# Editing a nanobody against a MazG-like domain protein

The target was a MazG-like domain protein, possibly a single domain of it, and the binder was a 126-residue nanobody (VHH).

Target sequence: MPEIKIFDALPEEEILAQMAEECVEASKAALKLRRVRCGVNPTPVSEKDAFENLVEELADIYLCSIVFFGGELDDNDPCNMCDAVGDRMVEIMEQKLARWKYRLMKKEDVDVPEE

Starting nanobody: QVQLVESGGGLVQPGGSLRLSCAASGSISDLSIMGWYRQAPGKQRELVAHIGGYDRTKYADSVKGRFTISRDNAKNTVYLQMNSLKPEDTAVYYCNERSLILQFLFGSRGREFASWGQGTQVTVSS

Here is the predicted structure of the unmutated complex.
């Protein structure tokens, strides 16, 4: 069979569906690692394997993101948006970290902002 | 590591055409942006054209409509078709490869890890 290139195989809209699927797998992996480390509710998976599975599922999300934004046009760079998104994500993470730390310092009975 | 080798440069009269080739020593990643840059004497290196995901392209304003970037994945080769050449197109032309992975992880600084060819001279004069 001829080798398949990722950009030839799926349109960019279908990458969003693949990304959503990988997000579900990452959520499952995170909960399983928590369960293994907690030890209160036994699970038949080693901590090492649960940790590696979480790494794998996060890498799958990153790969979907790179494919999607690598095919997406930027207003100022029609080839891709990956470097712009990468810069923006760093800005957002710094802001979110600062806000998260502020909430933890201010609050004893936690008032979580997901409300 | 991918090594990039440009070829196809030369001397051509105004209005003429040239086709530059950039051959990679190994497989070019699906997750790469291939590009052509040029540098005239005394000037900074400038973008000529990029080709990235879904074969989407970007061109410098000065070459739009005259130059076409393309690639042949089976040959690990990127091309720059240059038509209607002008004396101001005279420069050393460089091919490069940028990683979409590194651009996503490191933002704009990911471009610092690009691979570059040695360049090929294009001279447009009567």
């Amino acid at each position: 069979m001829p080798e398949i290139k990722i950009f030839d195989a799926l349109p960019e809209e279908e990458i969003l569906a693949q990304m959503a699927e990988e997000c579900v797998e990452a959520s499952k992996a995170a909960l399983k690692l928590r369960r293994v480390r907690c030890g209160v509710n036994p699970t038949p998976v080693s901590e090492k394997d649960a940790f590696e599975n979480l790494v794998e599922e996060l890498a799958d999300i990153y790969l979907c993101s790179i494919v999607f934004f690598g095919g997406e046009l930027d207003d100022n760079d029609p080839c891709n948006m990956c470097d712009a998104v990468g810069d923006r994500m760093v800005e957002i993470m710094e802001q979110k970290l600062a806000r998260w730390k502020y909430r933890l310092m201010k609050k004893e009975d936690v008032d979580v902002p997901e409300e | 590591q991918v090594q990039l080798v440009e070829s196809g440069g030369g001397l051509v009269q105004p209005g003429g055409s040239l086709r530059l080739s950039c051959a990679a020593s190994g497989s070019i990643s699906d997750l790469s942006i291939m590009g052509w840059y040029r540098q005239a004497p005394g000037k900074q290196r400038e973008l000529v054209a990029h080709i990235g995901g879904y074969d989407r392209t970007k061109y410098a304003d000065s070459v739009k409509g005259r130059f076409t970037i393309s690639r042949d994945n089976a040959k690990n080769t990127v091309y720059l078709q240059m038509n209607s050449l002008k004396p101001e197109d005279t420069a050393v032309y460089y091919c490069n490869e940028r990683s979409l992975i590194l651009q996503f992880l490191f933002g704009s600084r990911g471009r610092e890890f690009a691979s570059w060819g040695q360049g090929t001279q294009v001279t447009v004069s009567s």

Residues are numbered sequentially along each chain, not by an antibody scheme. Every structure and effect on binding described here is a computed estimate, and none was measured.

In the starting model, the nanobody's CDR3 lay against the target's helices. Binder L100 touched target F7, G70, N80 and C82, while binder F104 sat among target S65, I66, F69, C82, V85 and M89. CDR2 faced target E12 and the loop from L73 to C79, and D30 in CDR1 paired with target K5.

All edits were to the nanobody. Each variant was made from, and compared with, the best design so far, called the parent sequence.

## Y54->R

Y54->R raised predicted affinity. The CDR2 tyrosine had rested against target F7, P11, E12 and G71 and hydrogen-bonded to the backbone of L10 and E12. Arginine kept that packing, bonded to the backbone of F7 and L10, and added a salt bridge to E12. Its long chain probably replaced the ring's surface while bringing a complementary charge. This variant became the parent sequence.

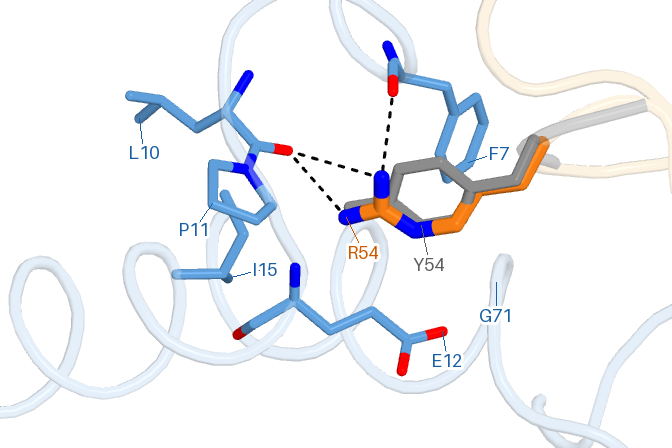
Y54->R beside target F7, L10, P11, E12 and G71, with the old side chain gray, the new one orange and target residues blue. The close-ups each come from a single predicted structure, whose polar contacts are dashed; some don't hold up in repeat predictions, and the text doesn't count them.

## S108->D

With S108->D in CDR3, predicted affinity fell. Serine had hydrogen-bonded to target D87 through both backbone and side chain. Aspartate kept only the backbone bond and placed a negative charge near target D83, so repulsion likely compounded the lost bond.

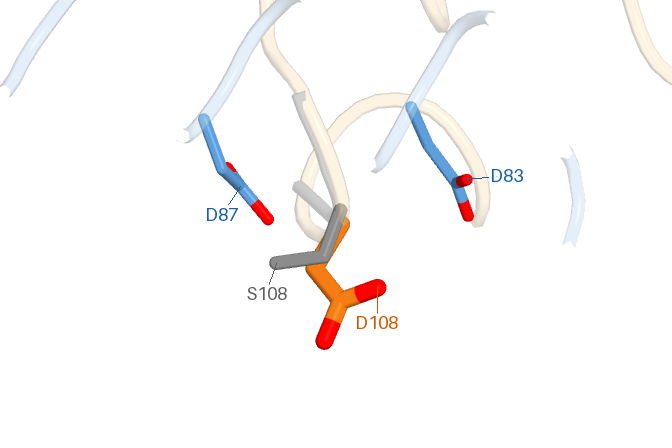
S108->D with target D83 and D87.

## F104->N

F104->N sharply lowered predicted affinity. Phenylalanine had filled a largely hydrophobic site lined by target Y62, S65, I66, F69, C82, V85 and M89. The variant could not be placed reliably on the target, perhaps because a small polar amide cannot cover that surface.

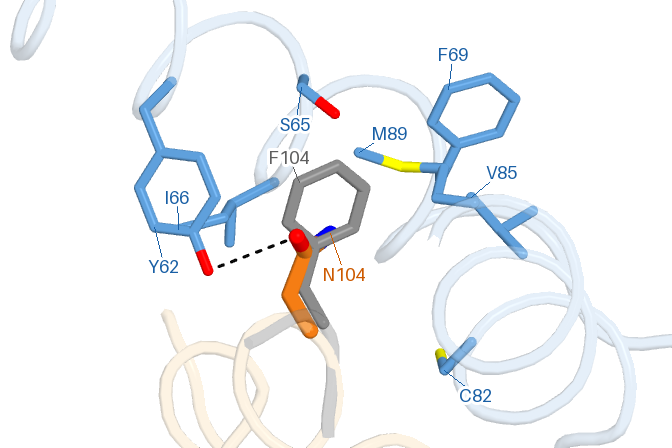
F104->N amid target Y62, S65, I66, F69, C82, V85 and M89.

## L100->I/G107->E

Predicted affinity dropped steeply for L100->I/G107->E, and the binding orientation became uncertain. In CDR3, L100 had nestled against target F7, G70, N80 and C82, while G107 grazed D83, G86 and D87. Isoleucine branches nearer the backbone and may have fitted poorly, and glutamate may have been repelled by the aspartates. Either edit could have been responsible.

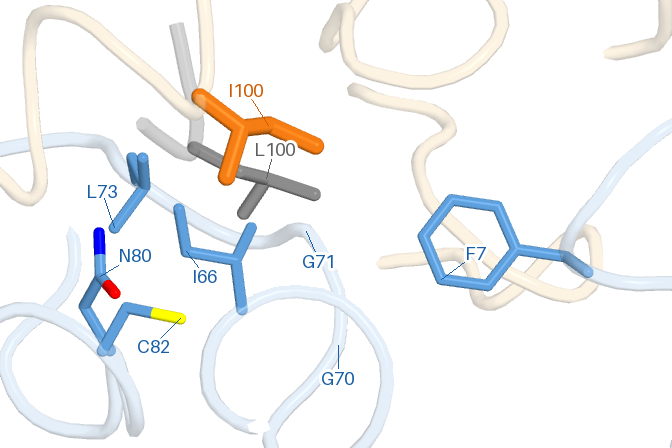
L100->I near target F7, G70, N80 and C82.

## Q103->S/L105->F

The CDR3 pair Q103->S/L105->F increased predicted affinity. Serine retained glutamine's hydrogen bond to target N80 and its contacts with C82 and D83, and added a hydrogen bond to D83. Phenylalanine, like leucine, leaned on target Y62.

Elsewhere, binder R98 gained a salt bridge to target D83, while binder L100 lost touch with N80 and binder R111 lost its salt bridge to D77. The shorter serine may have made room around D83, and an aromatic ring may suit Y62, but their contributions were not separated. Both edits joined R54 in the parent sequence.

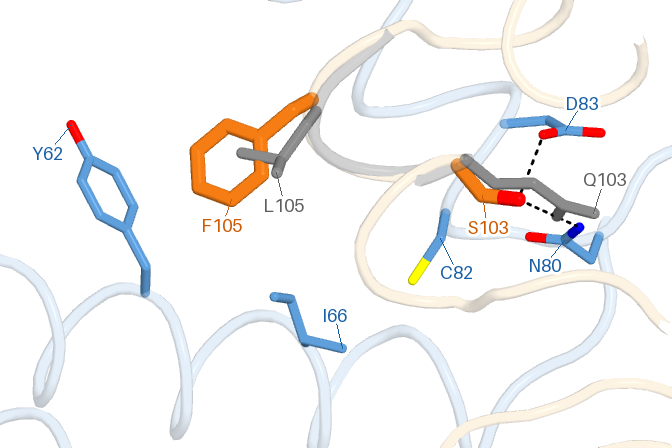
Q103->S/L105->F with target Y62, I66, N80, C82 and D83.

## D30->P/F104->W

D30->P/F104->W caused a large fall in predicted affinity. Binder D30 had contacted target K5 and I6 and hydrogen-bonded to the I6 backbone. Proline lost that bond and touched E3 and I4 instead. Tryptophan kept phenylalanine's partners and also reached target F69.

CDR2 contacts changed too: R54, R56 and K58 lost packing with target G71, L73 and D77, respectively, although K58 gained a salt bridge to D75. The rigid proline, the bulkier ring or both may have shifted the nanobody.

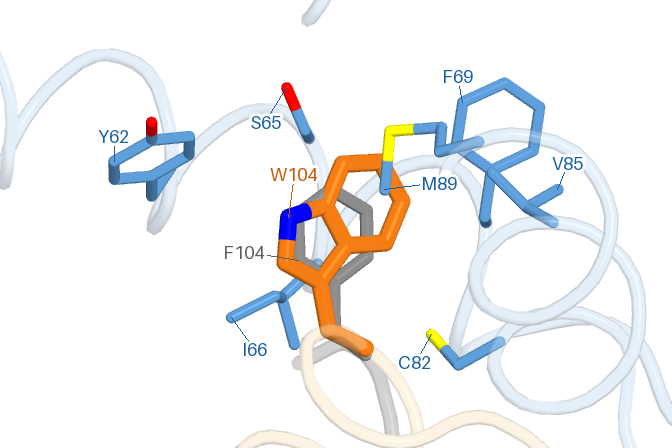
F104->W among target Y62, S65, I66, F69, C82, V85 and M89.

## F104->Q

Predicted affinity declined with F104->Q. Glutamine hydrogen-bonded to target S65 and still touched I66, but gave up Y62, C82, V85 and M89. The polar bond apparently could not repay the lost hydrophobic packing.

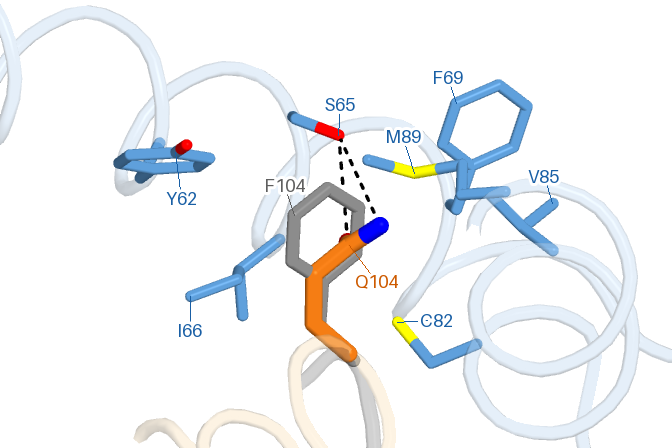
F104->Q with target S65, I66 and their neighbors Y62, C82, V85 and M89.

## R54->Y/S103->Q

R54->Y/S103->Q, which restored the starting residues at both positions, lowered predicted affinity greatly. The salt bridge from position 54 to target E12 disappeared, as did the hydrogen bond from position 103 to target D83. Binder R98 also released D83, and binder G53 lost its backbone bond to target G70. F105 was still present, so it could not sustain the earlier gains alone.

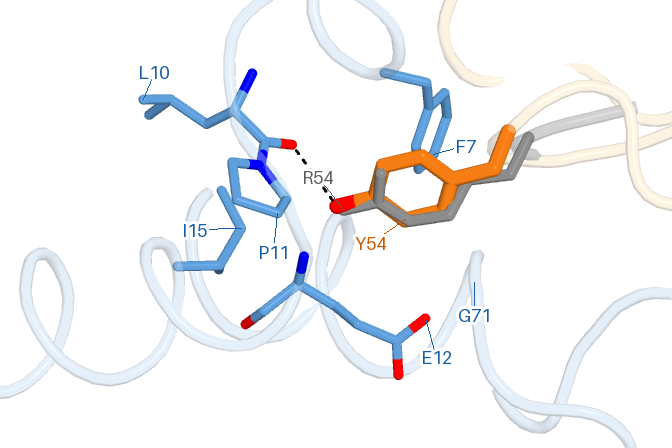
R54->Y near target F7, L10, P11, E12 and G71.

## F104->G

For F104->G, predicted affinity fell a long way. Without a side chain, the position only brushed target Y62 and C82. Binder I101 also lost contact with target I66, and binder K58 with D77. Emptying the hydrophobic site, perhaps along with glycine's flexibility, seemed to loosen the surrounding interface.

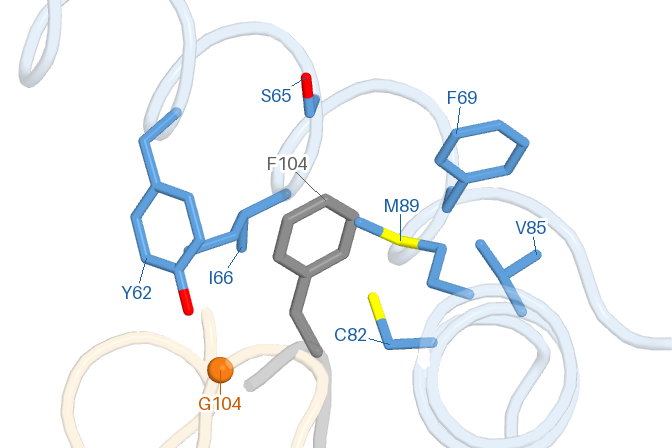
F104->G at the site formed by target Y62, S65, I66, F69, C82, V85 and M89.

## R54->E/L100->S

R54->E/L100->S brought predicted affinity down sharply and left no dependable model of the complex. Glutamate reversed the charge that had paired with target E12, while serine removed the hydrophobic bulk that had met target F7, G70 and C82. Both were plausible causes.

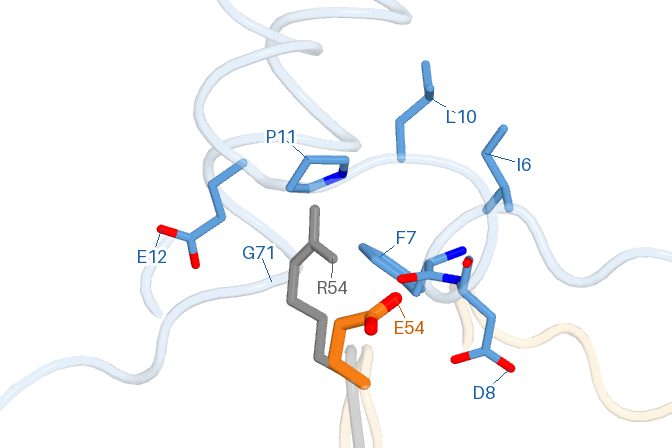
R54->E near target F7, L10, E12 and G71, with the variant overlaid on the earlier design's pose.

## R54->Y/F105->Y

A large drop in predicted affinity followed R54->Y/F105->Y. Y54 again packed on target F7, P11, E12 and G71 without the salt bridge. Y105 did not hold phenylalanine's contact with target Y62, and binder K58 slipped off target D77. The added hydroxyl at 105 may have fitted badly, but its effect could not be separated from the loss of arginine.

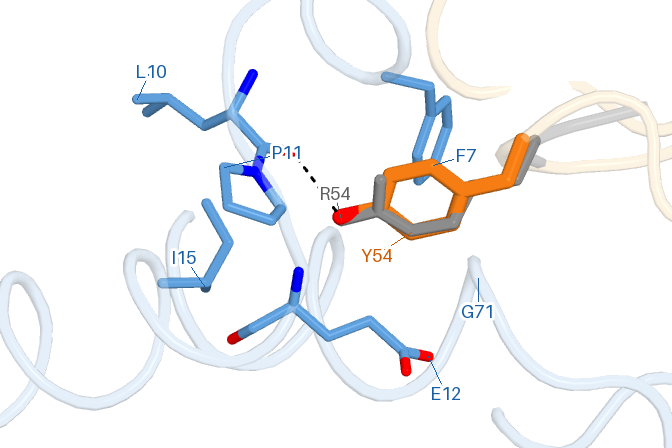
R54->Y alongside target F7, L10, P11, E12 and G71.

## R56->H/G107->Y

R56->H/G107->Y gave much lower predicted affinity, with no trustworthy binding orientation. R56 in CDR2 had formed a salt bridge with target E12, bonded to the G71 backbone and rested on L73. Shorter, mostly neutral histidine would struggle to do the same. Tyrosine at 107 might also have crowded target G86 and D87.

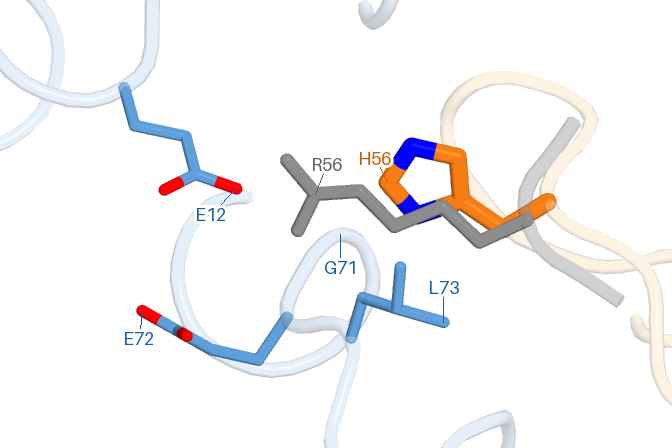
R56->H with target E12, G71, E72 and L73.

## R54->Y/S103->I

Predicted affinity plunged with R54->Y/S103->I, and the nanobody's placement was unresolved. Tyrosine removed a charge partner for target E12, and isoleucine had no hydroxyl to bond with target N80 and D83. Y54 had allowed a defined complex in other variants, which suggested that I103 added to the problem.

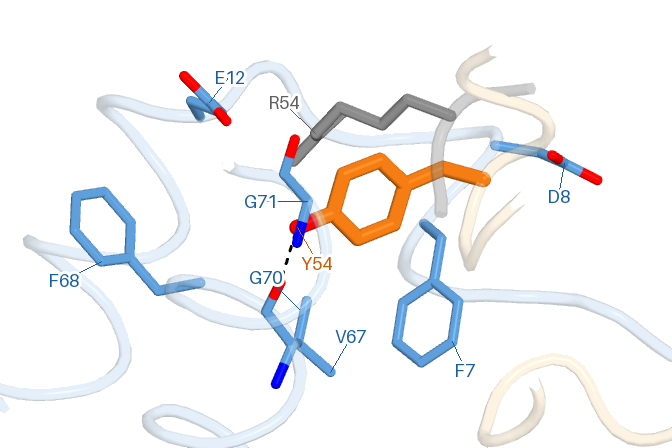
R54->Y near target F7, D8, E12, G70 and G71.

## F104->R/F105->L

F104->R/F105->L reduced predicted affinity substantially. Arginine hydrogen-bonded to target S65 and touched I66, C82 and M89, but lost Y62 and V85. Leucine made no consistent target contact, so neither position held Y62. Placing a charge in the hydrophobic site probably added a cost.

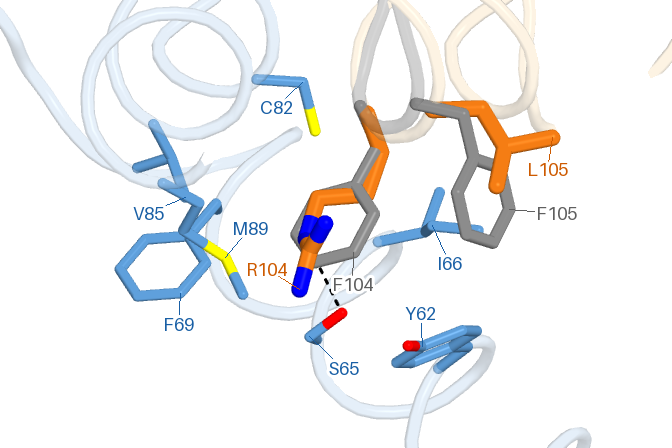
F104->R/F105->L with target Y62, S65, I66, C82, V85 and M89.

## F105->V/R111->Y

With F105->V/R111->Y, predicted affinity went down. Neither new CDR3 residue stayed in contact with the target: position 105 lost Y62 and position 111 lost its salt bridge to D83. Binder F104 also traded target Y62 for F69. Valine's short reach and the missing positive charge could each have contributed.

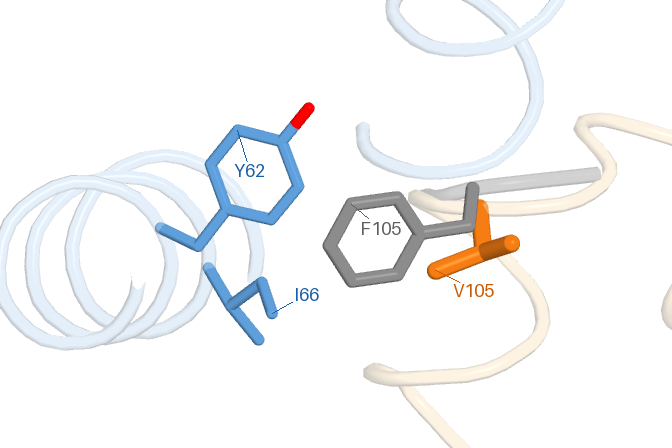
F105->V beside target Y62 and I66.

## I33->S/H50->Y

Predicted affinity rose with I33->S/H50->Y. In CDR2, histidine had touched only target P78, whereas tyrosine spread across L73, P78, C79 and N80. In CDR1, isoleucine had packed against N80, which serine merely skimmed. Binder K58 moved from target D77 to C79.

The smaller serine may have opened space for tyrosine to cover the loop, although neither edit was tried alone. Both were carried into the parent sequence.

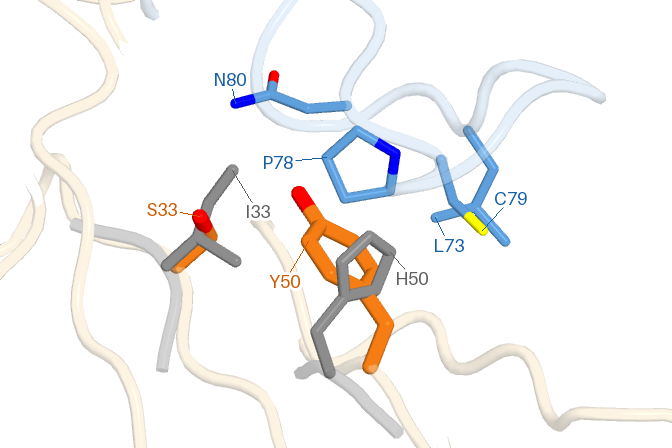
I33->S/H50->Y with target L73, P78, C79 and N80.

## F105->I/G107->R

F105->I/G107->R produced a steep decline in predicted affinity. Isoleucine did not maintain the contact with target Y62. Arginine reached farther than glycine, forming a salt bridge with target D87 and touching V90, but binder S108 lost a hydrogen bond to D87 and framework L47 lost contact with target D77. The new salt bridge may have displaced existing interactions, though the change at 105 could also explain the fall.

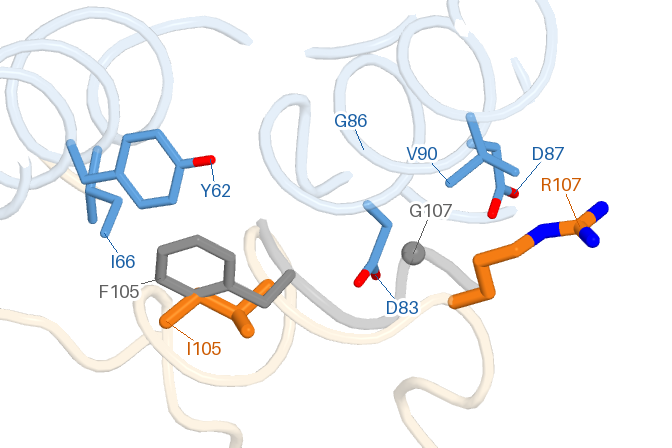
F105->I/G107->R with target Y62, D83, G86, D87 and V90.

## The final design and the target's preferences

The best design carried I33->S/H50->Y/Y54->R/Q103->S/L105->F. Its predicted affinity was far above that of the starting nanobody, and its interface was modelled with confidence.

Final nanobody: QVQLVESGGGLVQPGGSLRLSCAASGSISDLSSMGWYRQAPGKQRELVAYIGGRDRTKYADSVKGRFTISRDNAKNTVYLQMNSLKPEDTAVYYCNERSLILSFFFGSRGREFASWGQGTQVTVSS

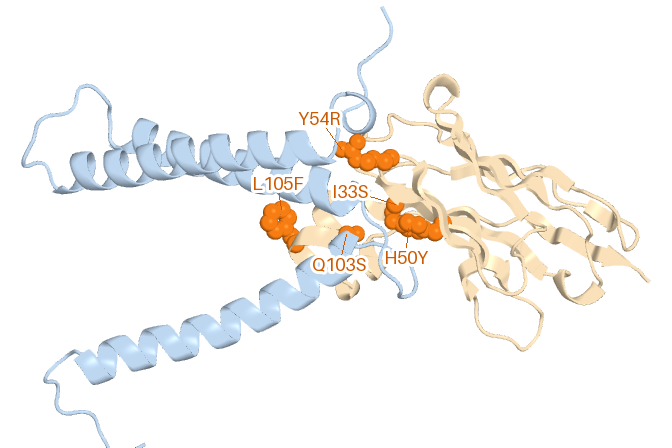
The whole final complex, with the target pale blue, the binder pale orange and side chains that differ from the start as orange spheres.

The predictions favored a hydrophobic center in CDR3. Binder F104 filled the site around target Y62, I66, C82, V85 and M89, and asparagine, glutamine and glycine each lowered predicted affinity on their own. F105 against target Y62 and L100 against target F7, G70 and C82 also appeared worth keeping, though they were only changed alongside other edits.

Around that center, the models favored positive or neutral hydrogen-bonding side chains facing the target's acids. Binder R54 and R56 paired with E12, R98 with D83, S103 with N80 and D83, and S108 with D87. Binder Y50, accompanied by a small residue at 33, covered the target's L73 to N80 loop, while binder D30 held target K5 and I6.

The predictions argued against small or polar residues at 104, giving up arginine at 54, and negative charge near target D83 and D87. Glycine remained the safest choice at 107, since every variant that replaced it fared much worse, although each also carried another edit.